# Shaping a minibinder for a DUF1844 protein

The starting design is a helical minibinder of 78 residues that meets its target through its second, third and fourth helices and its tail. The target is a DUF1844 domain-containing protein from an Omnitrophica bacterium, possibly just one domain of it.

Target sequence: MMDQENQKKVDENWKNQVNKEKKESVDSNDVYHQPTFSIFLSSLGMQAMIAMGKLENPLTKKSETNFEQARFLIDTLGVIEQKTRNNLNPEEKTLLEEYLYNLRMMYIELKKSTND

Starting binder sequence: MTEEEREERAIALLRQMVEQGLGDEAQEVFLQLFLLYASVLASGDPSPSARRRARELRELLFEVIRKYPDAVEPFFSV

Backbone model:
């Protein structure tokens, strides 16, 4: 079980490191894209689409299906929905609801065509 | 306005934005393109019109990936 004193020290060191990097970014004109919950959700959704063969992997240029991975990613988004109830702004809530609806529908339709 | 007409208008607007250059909006436009693409596919509509919209949206998604790789990389690296 982690000591709260050690966790606070890590948190302070992290804040110091981030502040150092922000000062360096201002001087160098490097662009840093802040992570957001919407980007995180969208990454999972895109991976599920790739696993269902609905979007080719832009890094490999390959289109391979993995229905078990697709199901796992969709179920992961479902776990996220359960854990974030009443803690999402309206945009985040709508986005997550749309991903779950769309991905679940795609999975069901895909399984119907494979079970014929 | 029908849902199909609403989708067509959204696609036209997003295409115009990609053509004019996205700047700081590349992540938001990419997200909107992806949501719309997922919605068209989830509809299960086999019509030629739905297939054209899906193809166009897919092409726009990859155009944004090509033109703004740094902005869209976070969508593929988590």

Binder helix 2 lies across target helix residues including Met46, Met49 and Tyr99. Helix 3 faces the target loop from Leu55 to Pro58, while helix 4 and the tail settle around the target's Ser43.

All structures and outcomes here come from a prediction model, and real binding may differ. Each variant mutates the binder and is compared with the baseline, the best design up to that point.

## 1. Gln27Lys

Problem: What happens when Gln27Lys puts a positive charge in helix 2?

Solution: The mutation is predicted to weaken binding. Glutamine rests against the target's His33, whereas the lysine variant cannot be placed reliably on the target. A charge may be unwelcome here, but no dependable contacts remain to show why.

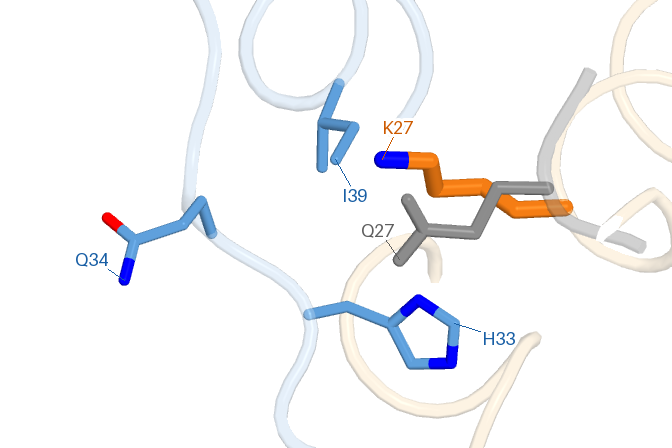
Gln27Lys near target His33, Gln34 and Ile39, with the old side chain gray, the new one orange and target residues blue. The close-ups each come from a single predicted structure, whose polar contacts are dashed; the text counts only contacts that most of the models share.

## 2. Val78Ala

Problem: How does the binder respond when Val78Ala shortens its last side chain?

Solution: Predicted affinity holds steady. Valine lies against target Phe40 and Ser43, with a backbone hydrogen bond to Gln47. Alanine only grazes Ser43 and Gln47, so the tail's contacts seem to contribute little.

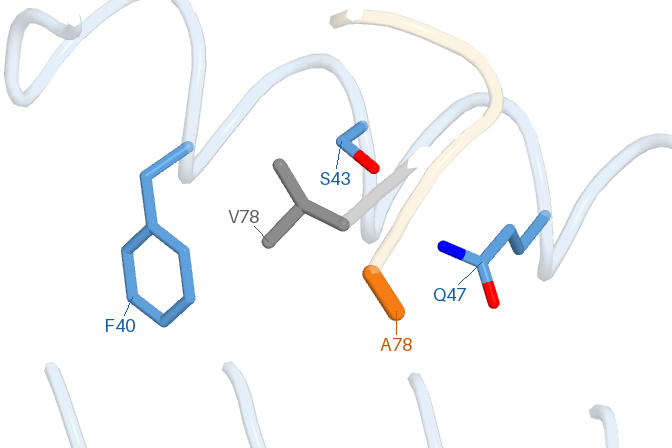
Val78Ala with target Phe40, Ser43 and Gln47.

## 3. Ala71His

Problem: What does Ala71His do by adding a ring to helix 4?

Solution: It is predicted to be harmless, without helping. Alanine only brushes the target's His33, and histidine makes fuller contact with it. An added contact need not improve a design, and the baseline keeps alanine.

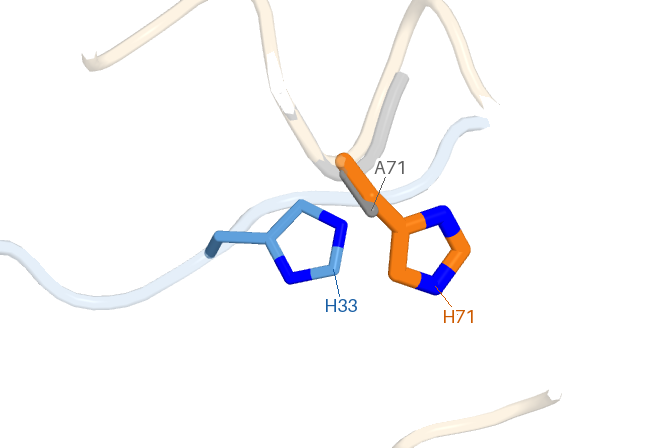
Ala71His with target His33.

## 4. Phe76Asn

Problem: What follows when Phe76Asn trades an aromatic ring in helix 4 for a small amide?

Solution: Predicted affinity falls. Phenylalanine sits against target Met46 and Pro58, and with asparagine the model finds no convincing arrangement of the complex. The amide probably offers too little nonpolar surface to these hydrophobic neighbours.

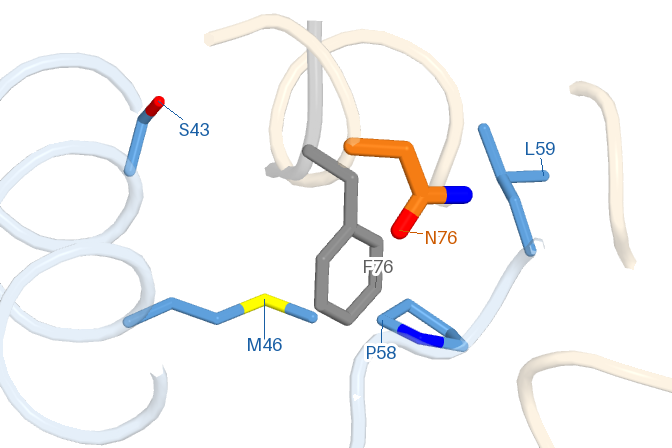
Phe76Asn near target Ser43, Met46, Pro58 and Leu59.

## 5. Leu41Ala

Problem: What is the effect of trimming a helix 2 side chain with Leu41Ala?

Solution: Predicted binding is essentially unchanged. Leucine leans on target Lys54 and Met106, while alanine just reaches Met49 and Met106. The binder's neighbouring Ala42 gains contact with Met106, which may make up for the loss.

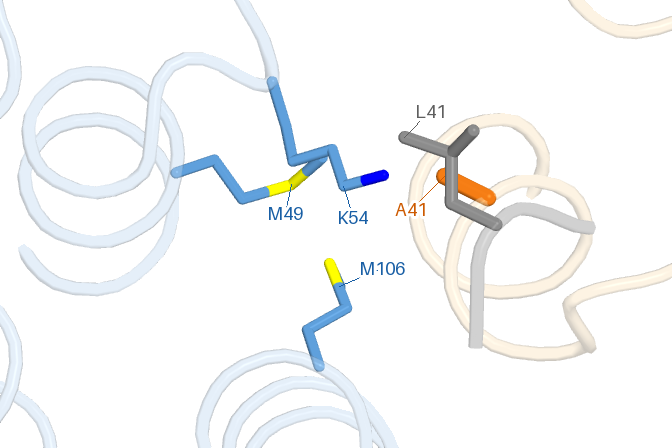
Leu41Ala with target Met49, Lys54 and Met106.

## 6. Ser39Arg

Problem: What happens when Ser39Arg gives helix 2 a long, positive side chain?

Solution: This is predicted to strengthen binding. Serine hardly reaches the target's Asn102, but arginine forms a salt bridge with the target's Glu98. Pairing opposite charges at an underused position is the likely benefit. Arg39 joins the baseline.

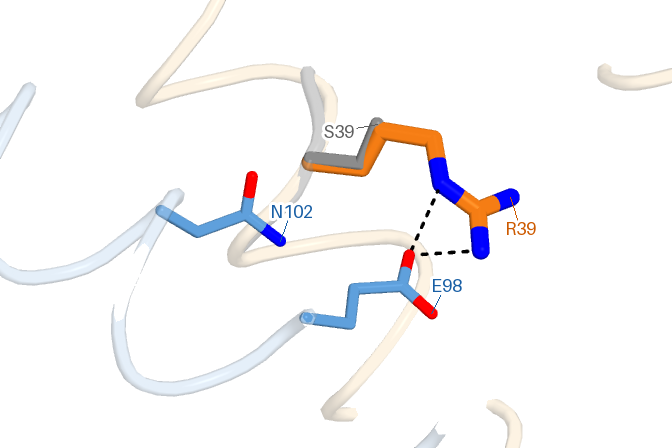
Ser39Arg with target Glu98 and Asn102.

## 7. Leu41Gly

Problem: What if Leu41Gly removes this helix 2 side chain altogether?

Solution: The mutation is predicted to be harmful. Leucine's contacts with target Lys54 and Met106 dwindle to a faint touch on Met106. Since alanine is tolerated on the earlier baseline, a methyl group may be enough here, either to supply some contact or to steady the helix.

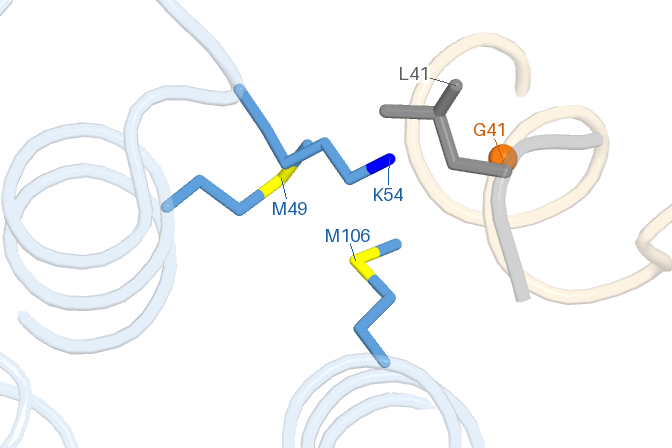
Leu41Gly with target Met49, Lys54 and Met106.

## 8. Val78Gln

Problem: How does Val78Gln fare, with a longer, polar residue ending the chain?

Solution: Predicted affinity stays about level. Valine's contacts with target Phe40 and Ser43 and its backbone hydrogen bond to Gln47 give way to glancing contacts with Ile39, Ser43 and Gln47. As with alanine, the tail appears forgiving.

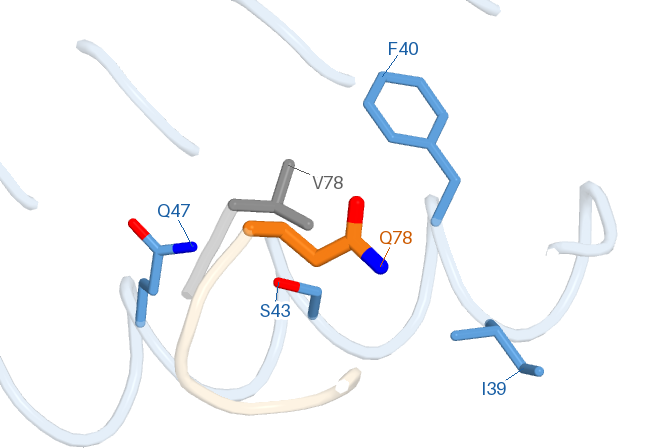
Val78Gln with target Ile39, Phe40, Ser43 and Gln47.

## 9. Ala42Gly

Problem: What comes of Ala42Gly, which removes a methyl group from helix 2?

Solution: Predicted affinity rises. Alanine presses against target Asn102, while glycine lightly touches Asn102, Met105 and Met106. Elsewhere, binder Phe76 loses contact with target Ile50. These contacts do not explain the gain, though the helix may sit more comfortably without the methyl. Gly42 is carried forward alongside Arg39.

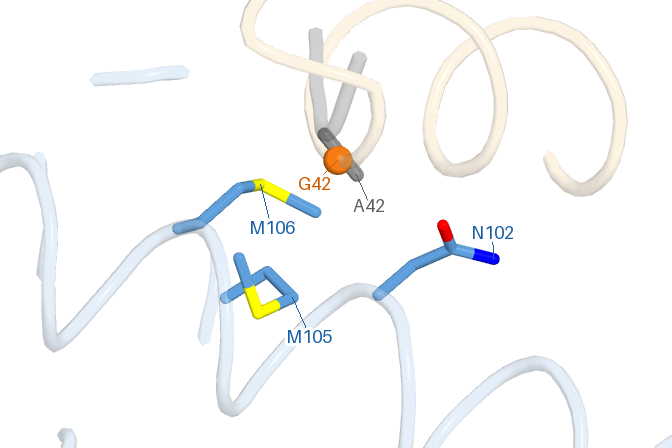
Ala42Gly with target Asn102, Met105 and Met106.

## 10. Phe62Glu

Problem: What does Phe62Glu do by swapping a ring in helix 3 for an acid?

Solution: It is predicted to be harmless. Phenylalanine covers target Leu55, Glu56 and Pro58, whereas glutamate brings a like charge near Glu56. Binder Leu61 and Phe76 gain contacts with target Leu55 and Ile50 respectively, while binder Leu31 leaves target Ser38. These shifts may offset the lost ring and any repulsion.

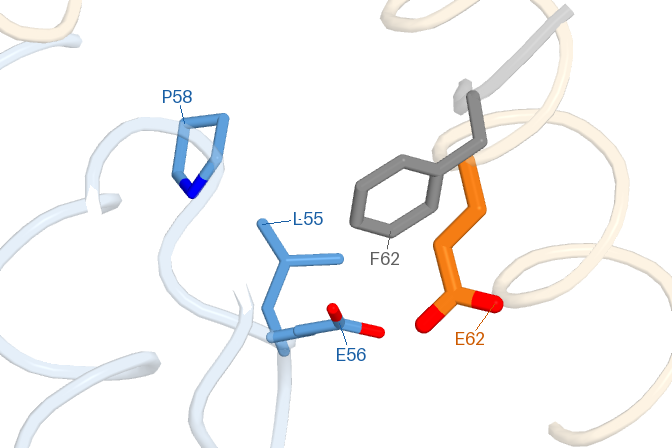
Phe62Glu with target Leu55, Glu56 and Pro58.

## 11. Phe34Arg

Problem: What happens when Phe34Arg replaces a ring in helix 2 with a positive side chain?

Solution: Predicted affinity falls sharply. Phenylalanine nestles among target Gly45, Met46, Met49 and Tyr99, and the arginine variant has no trustworthy placement. Burying a charge in this largely nonpolar patch would mean shedding water without gaining a partner, which probably explains the loss.

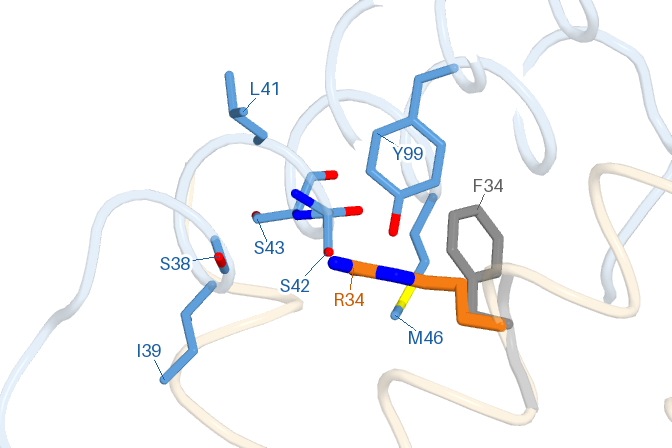
Phe34Arg, laid onto the earlier design's pose, near target Ser38, Ile39, Leu41, Ser42, Ser43, Met46 and Tyr99.

## 12. Ile65Leu

Problem: What is the effect of Ile65Leu, which moves a side-chain branch in helix 3?

Solution: It is predicted to weaken binding. Both residues contact the target's Pro58, although binder Leu35 loses its contact with target Glu98. The local contacts offer no clear explanation; perhaps the altered shape shifts how the helices sit.

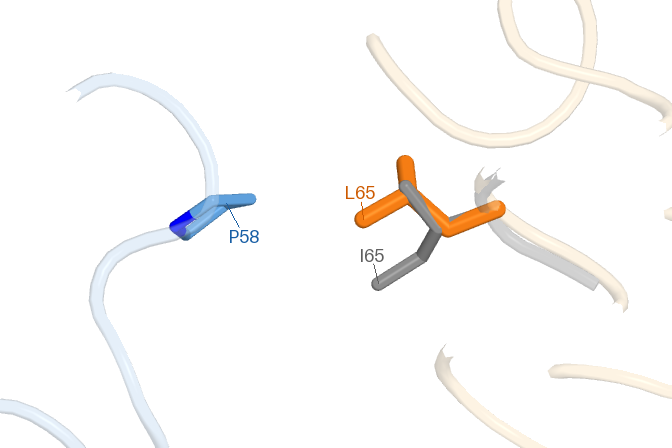
Ile65Leu with target Pro58.

## 13. Phe34Leu

Problem: How does Phe34Leu fare, with a smaller hydrophobic residue in helix 2?

Solution: The mutation is predicted to be helpful. Where phenylalanine meets target Gly45, Met46, Met49 and Tyr99, leucine meets Ser42 and Met46. Binder Ala38 now reaches target Met49 and Tyr99, and binder Tyr37 reaches target Leu55, though binder Phe75 loses target Met46. Leucine plausibly keeps the patch nonpolar while letting its neighbours settle closer. Leu34 joins Arg39 and Gly42 in the baseline.

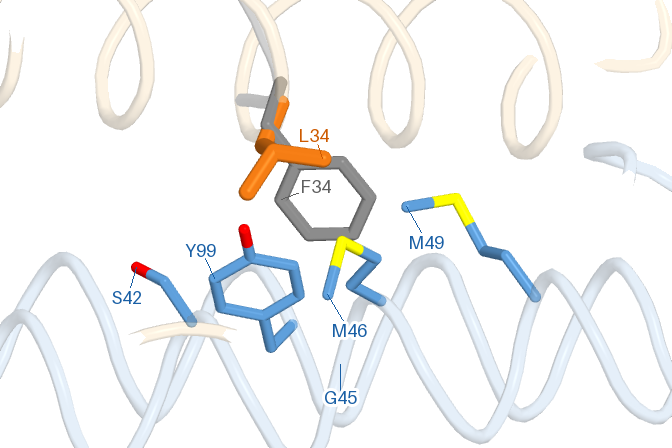
Phe34Leu with target Ser42, Gly45, Met46, Met49 and Tyr99.

## 14. Arg58Tyr

Problem: What follows when Arg58Tyr exchanges a charge in helix 3 for an aromatic ring?

Solution: Predicted affinity hardly moves. Arginine and tyrosine both lie against the target's Leu55. Either can offer nonpolar surface to a leucine, so the charge seems dispensable.

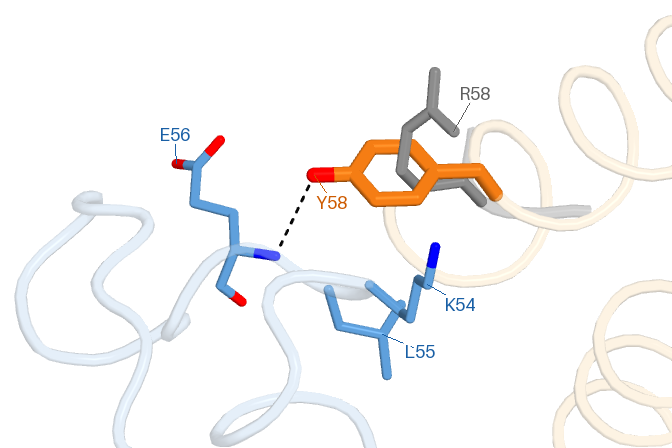
Arg58Tyr with target Lys54, Leu55 and Glu56.

## 15. Phe62Glu

Problem: What does Phe62Glu do now that the baseline carries Leu34?

Solution: Again it is predicted to be harmless. The ring's contacts with target Leu55, Glu56 and Pro58 give way to a like charge beside Glu56. Binder Leu61 gains target Leu55 as binder Arg58 loses it, and binder Phe75 regains target Met46. Other residues may once more be compensating.

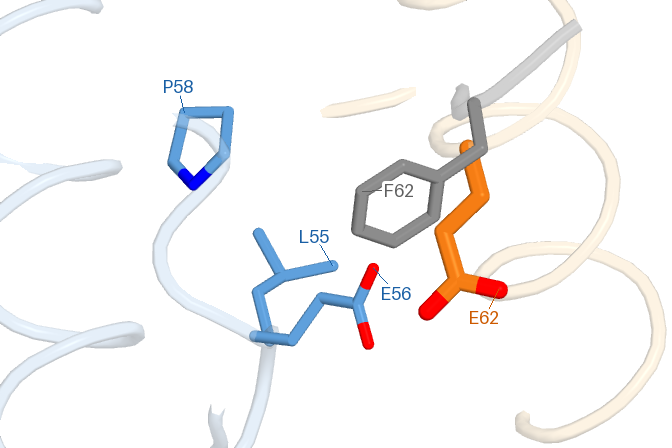
Phe62Glu with target Leu55, Glu56 and Pro58.

## 16. Leu41Met

Problem: What happens when Leu41Met puts a more flexible hydrophobic side chain in helix 2?

Solution: Binding is predicted to stay much the same. Methionine keeps leucine's contacts with target Lys54 and Met106, and binder Phe76 picks up target Leu59. Together with the alanine and glycine variants, this suggests that having a side chain here matters more than its size.

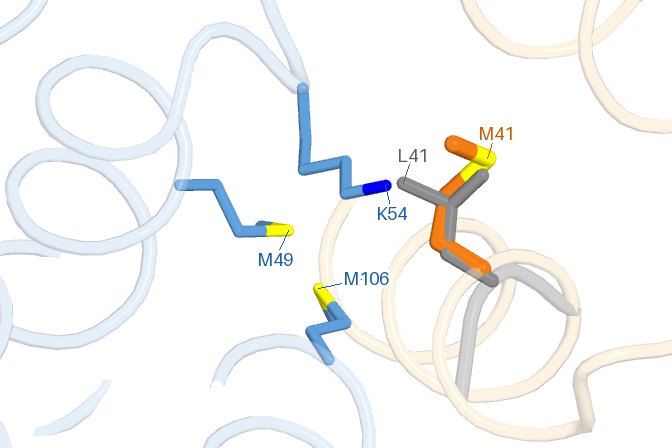
Leu41Met with target Met49, Lys54 and Met106.

## 17. Leu34Lys

Problem: What comes of Leu34Lys, which places a flexible amine in helix 2?

Solution: It is predicted to weaken binding greatly. Leucine fits against target Ser42 and Met46, but with lysine the model cannot settle on a bound arrangement. This echoes arginine and supports the inference that the patch rejects a buried positive charge.

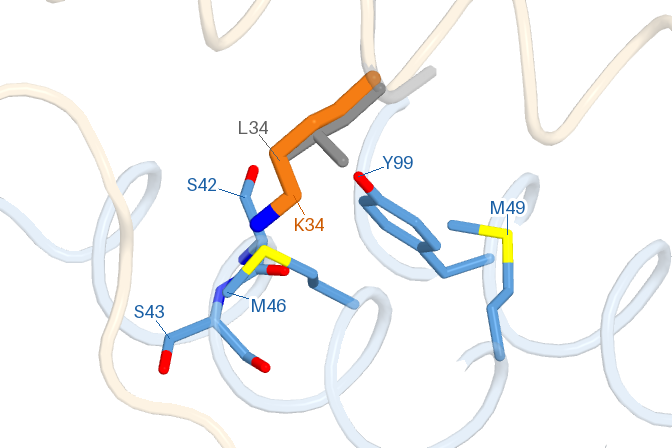
Leu34Lys, laid onto the earlier design's pose, near target Ser42, Ser43, Met46, Met49 and Tyr99.

## 18. Phe62Tyr

Problem: What does Phe62Tyr change by adding a hydroxyl to this helix 3 ring?

Solution: Predicted affinity is about the same. Tyrosine keeps the contacts with target Leu55 and Glu56, gives up Pro58, and forms a hydrogen bond to the backbone of Glu56. With glutamate also tolerated, this position appears permissive.

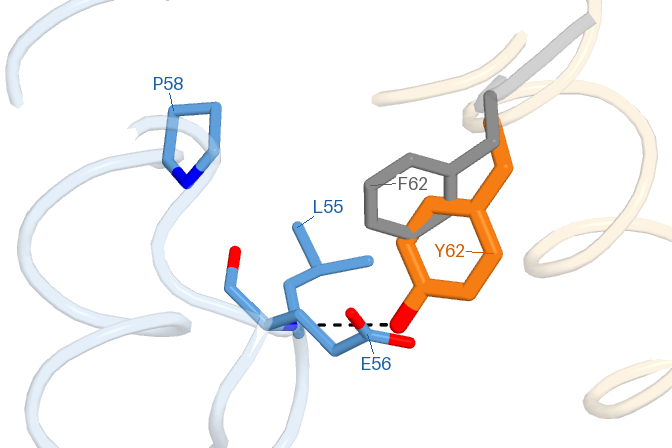
Phe62Tyr with target Leu55, Glu56 and Pro58.

## 19. Phe76Thr

Problem: How does Phe76Thr fare, with a small, branched residue in helix 4?

Solution: The mutation is predicted to be harmless. Threonine retains phenylalanine's contacts with target Met46 and Pro58, although binder Val78 loses target Phe40. Its methyl group may supply nonpolar surface that asparagine lacks, though the two are tested on different baselines.

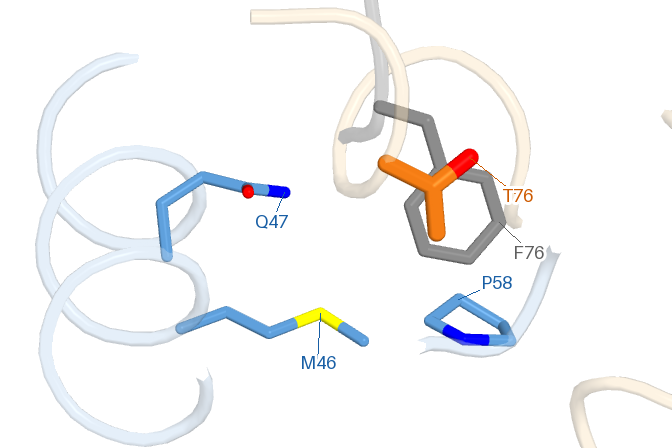
Phe76Thr with target Met46, Gln47 and Pro58.

## The final design

The best design is Phe34Leu + Ser39Arg + Ala42Gly. Its predicted affinity is far above that of the start, and its interface is modelled with confidence.

Final binder sequence: MTEEEREERAIALLRQMVEQGLGDEAQEVFLQLLLLYARVLGSGDPSPSARRRARELRELLFEVIRKYPDAVEPFFSV

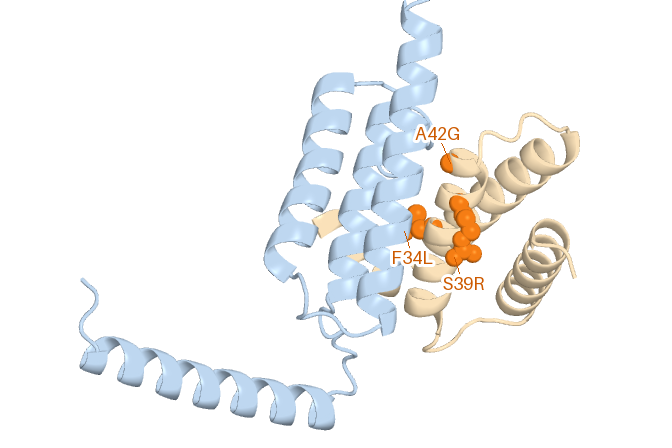
The whole final complex, with the target pale blue, the binder pale orange and side chains that differ from the start as orange spheres.

## What this target wants from a binder

The predictions favor a largely hydrophobic face on binder helix 2. Position 34 needs a nonpolar side chain near target Met46, with leucine preferred to phenylalanine. Around it, binder Phe30, Leu35, Tyr37 and Ala38 together cover target Met46, Met49, Leu95 and Tyr99, although none is tested by mutation. The predictions also favor arginine at binder position 39, paired with target Glu98, and glycine at 42.

Binder position 41 accepts leucine, methionine or alanine. Position 76 seems to need some nonpolar surface against target Met46 and Pro58, from phenylalanine or threonine. Gln27 and Ile65 are best kept, while positions 58, 62, 71 and 78 tolerate the substitutions tried.

Above all, the predictions argue against arginine or lysine at binder position 34. They also disfavor lysine at 27, glycine at 41, leucine at 65 and asparagine at 76.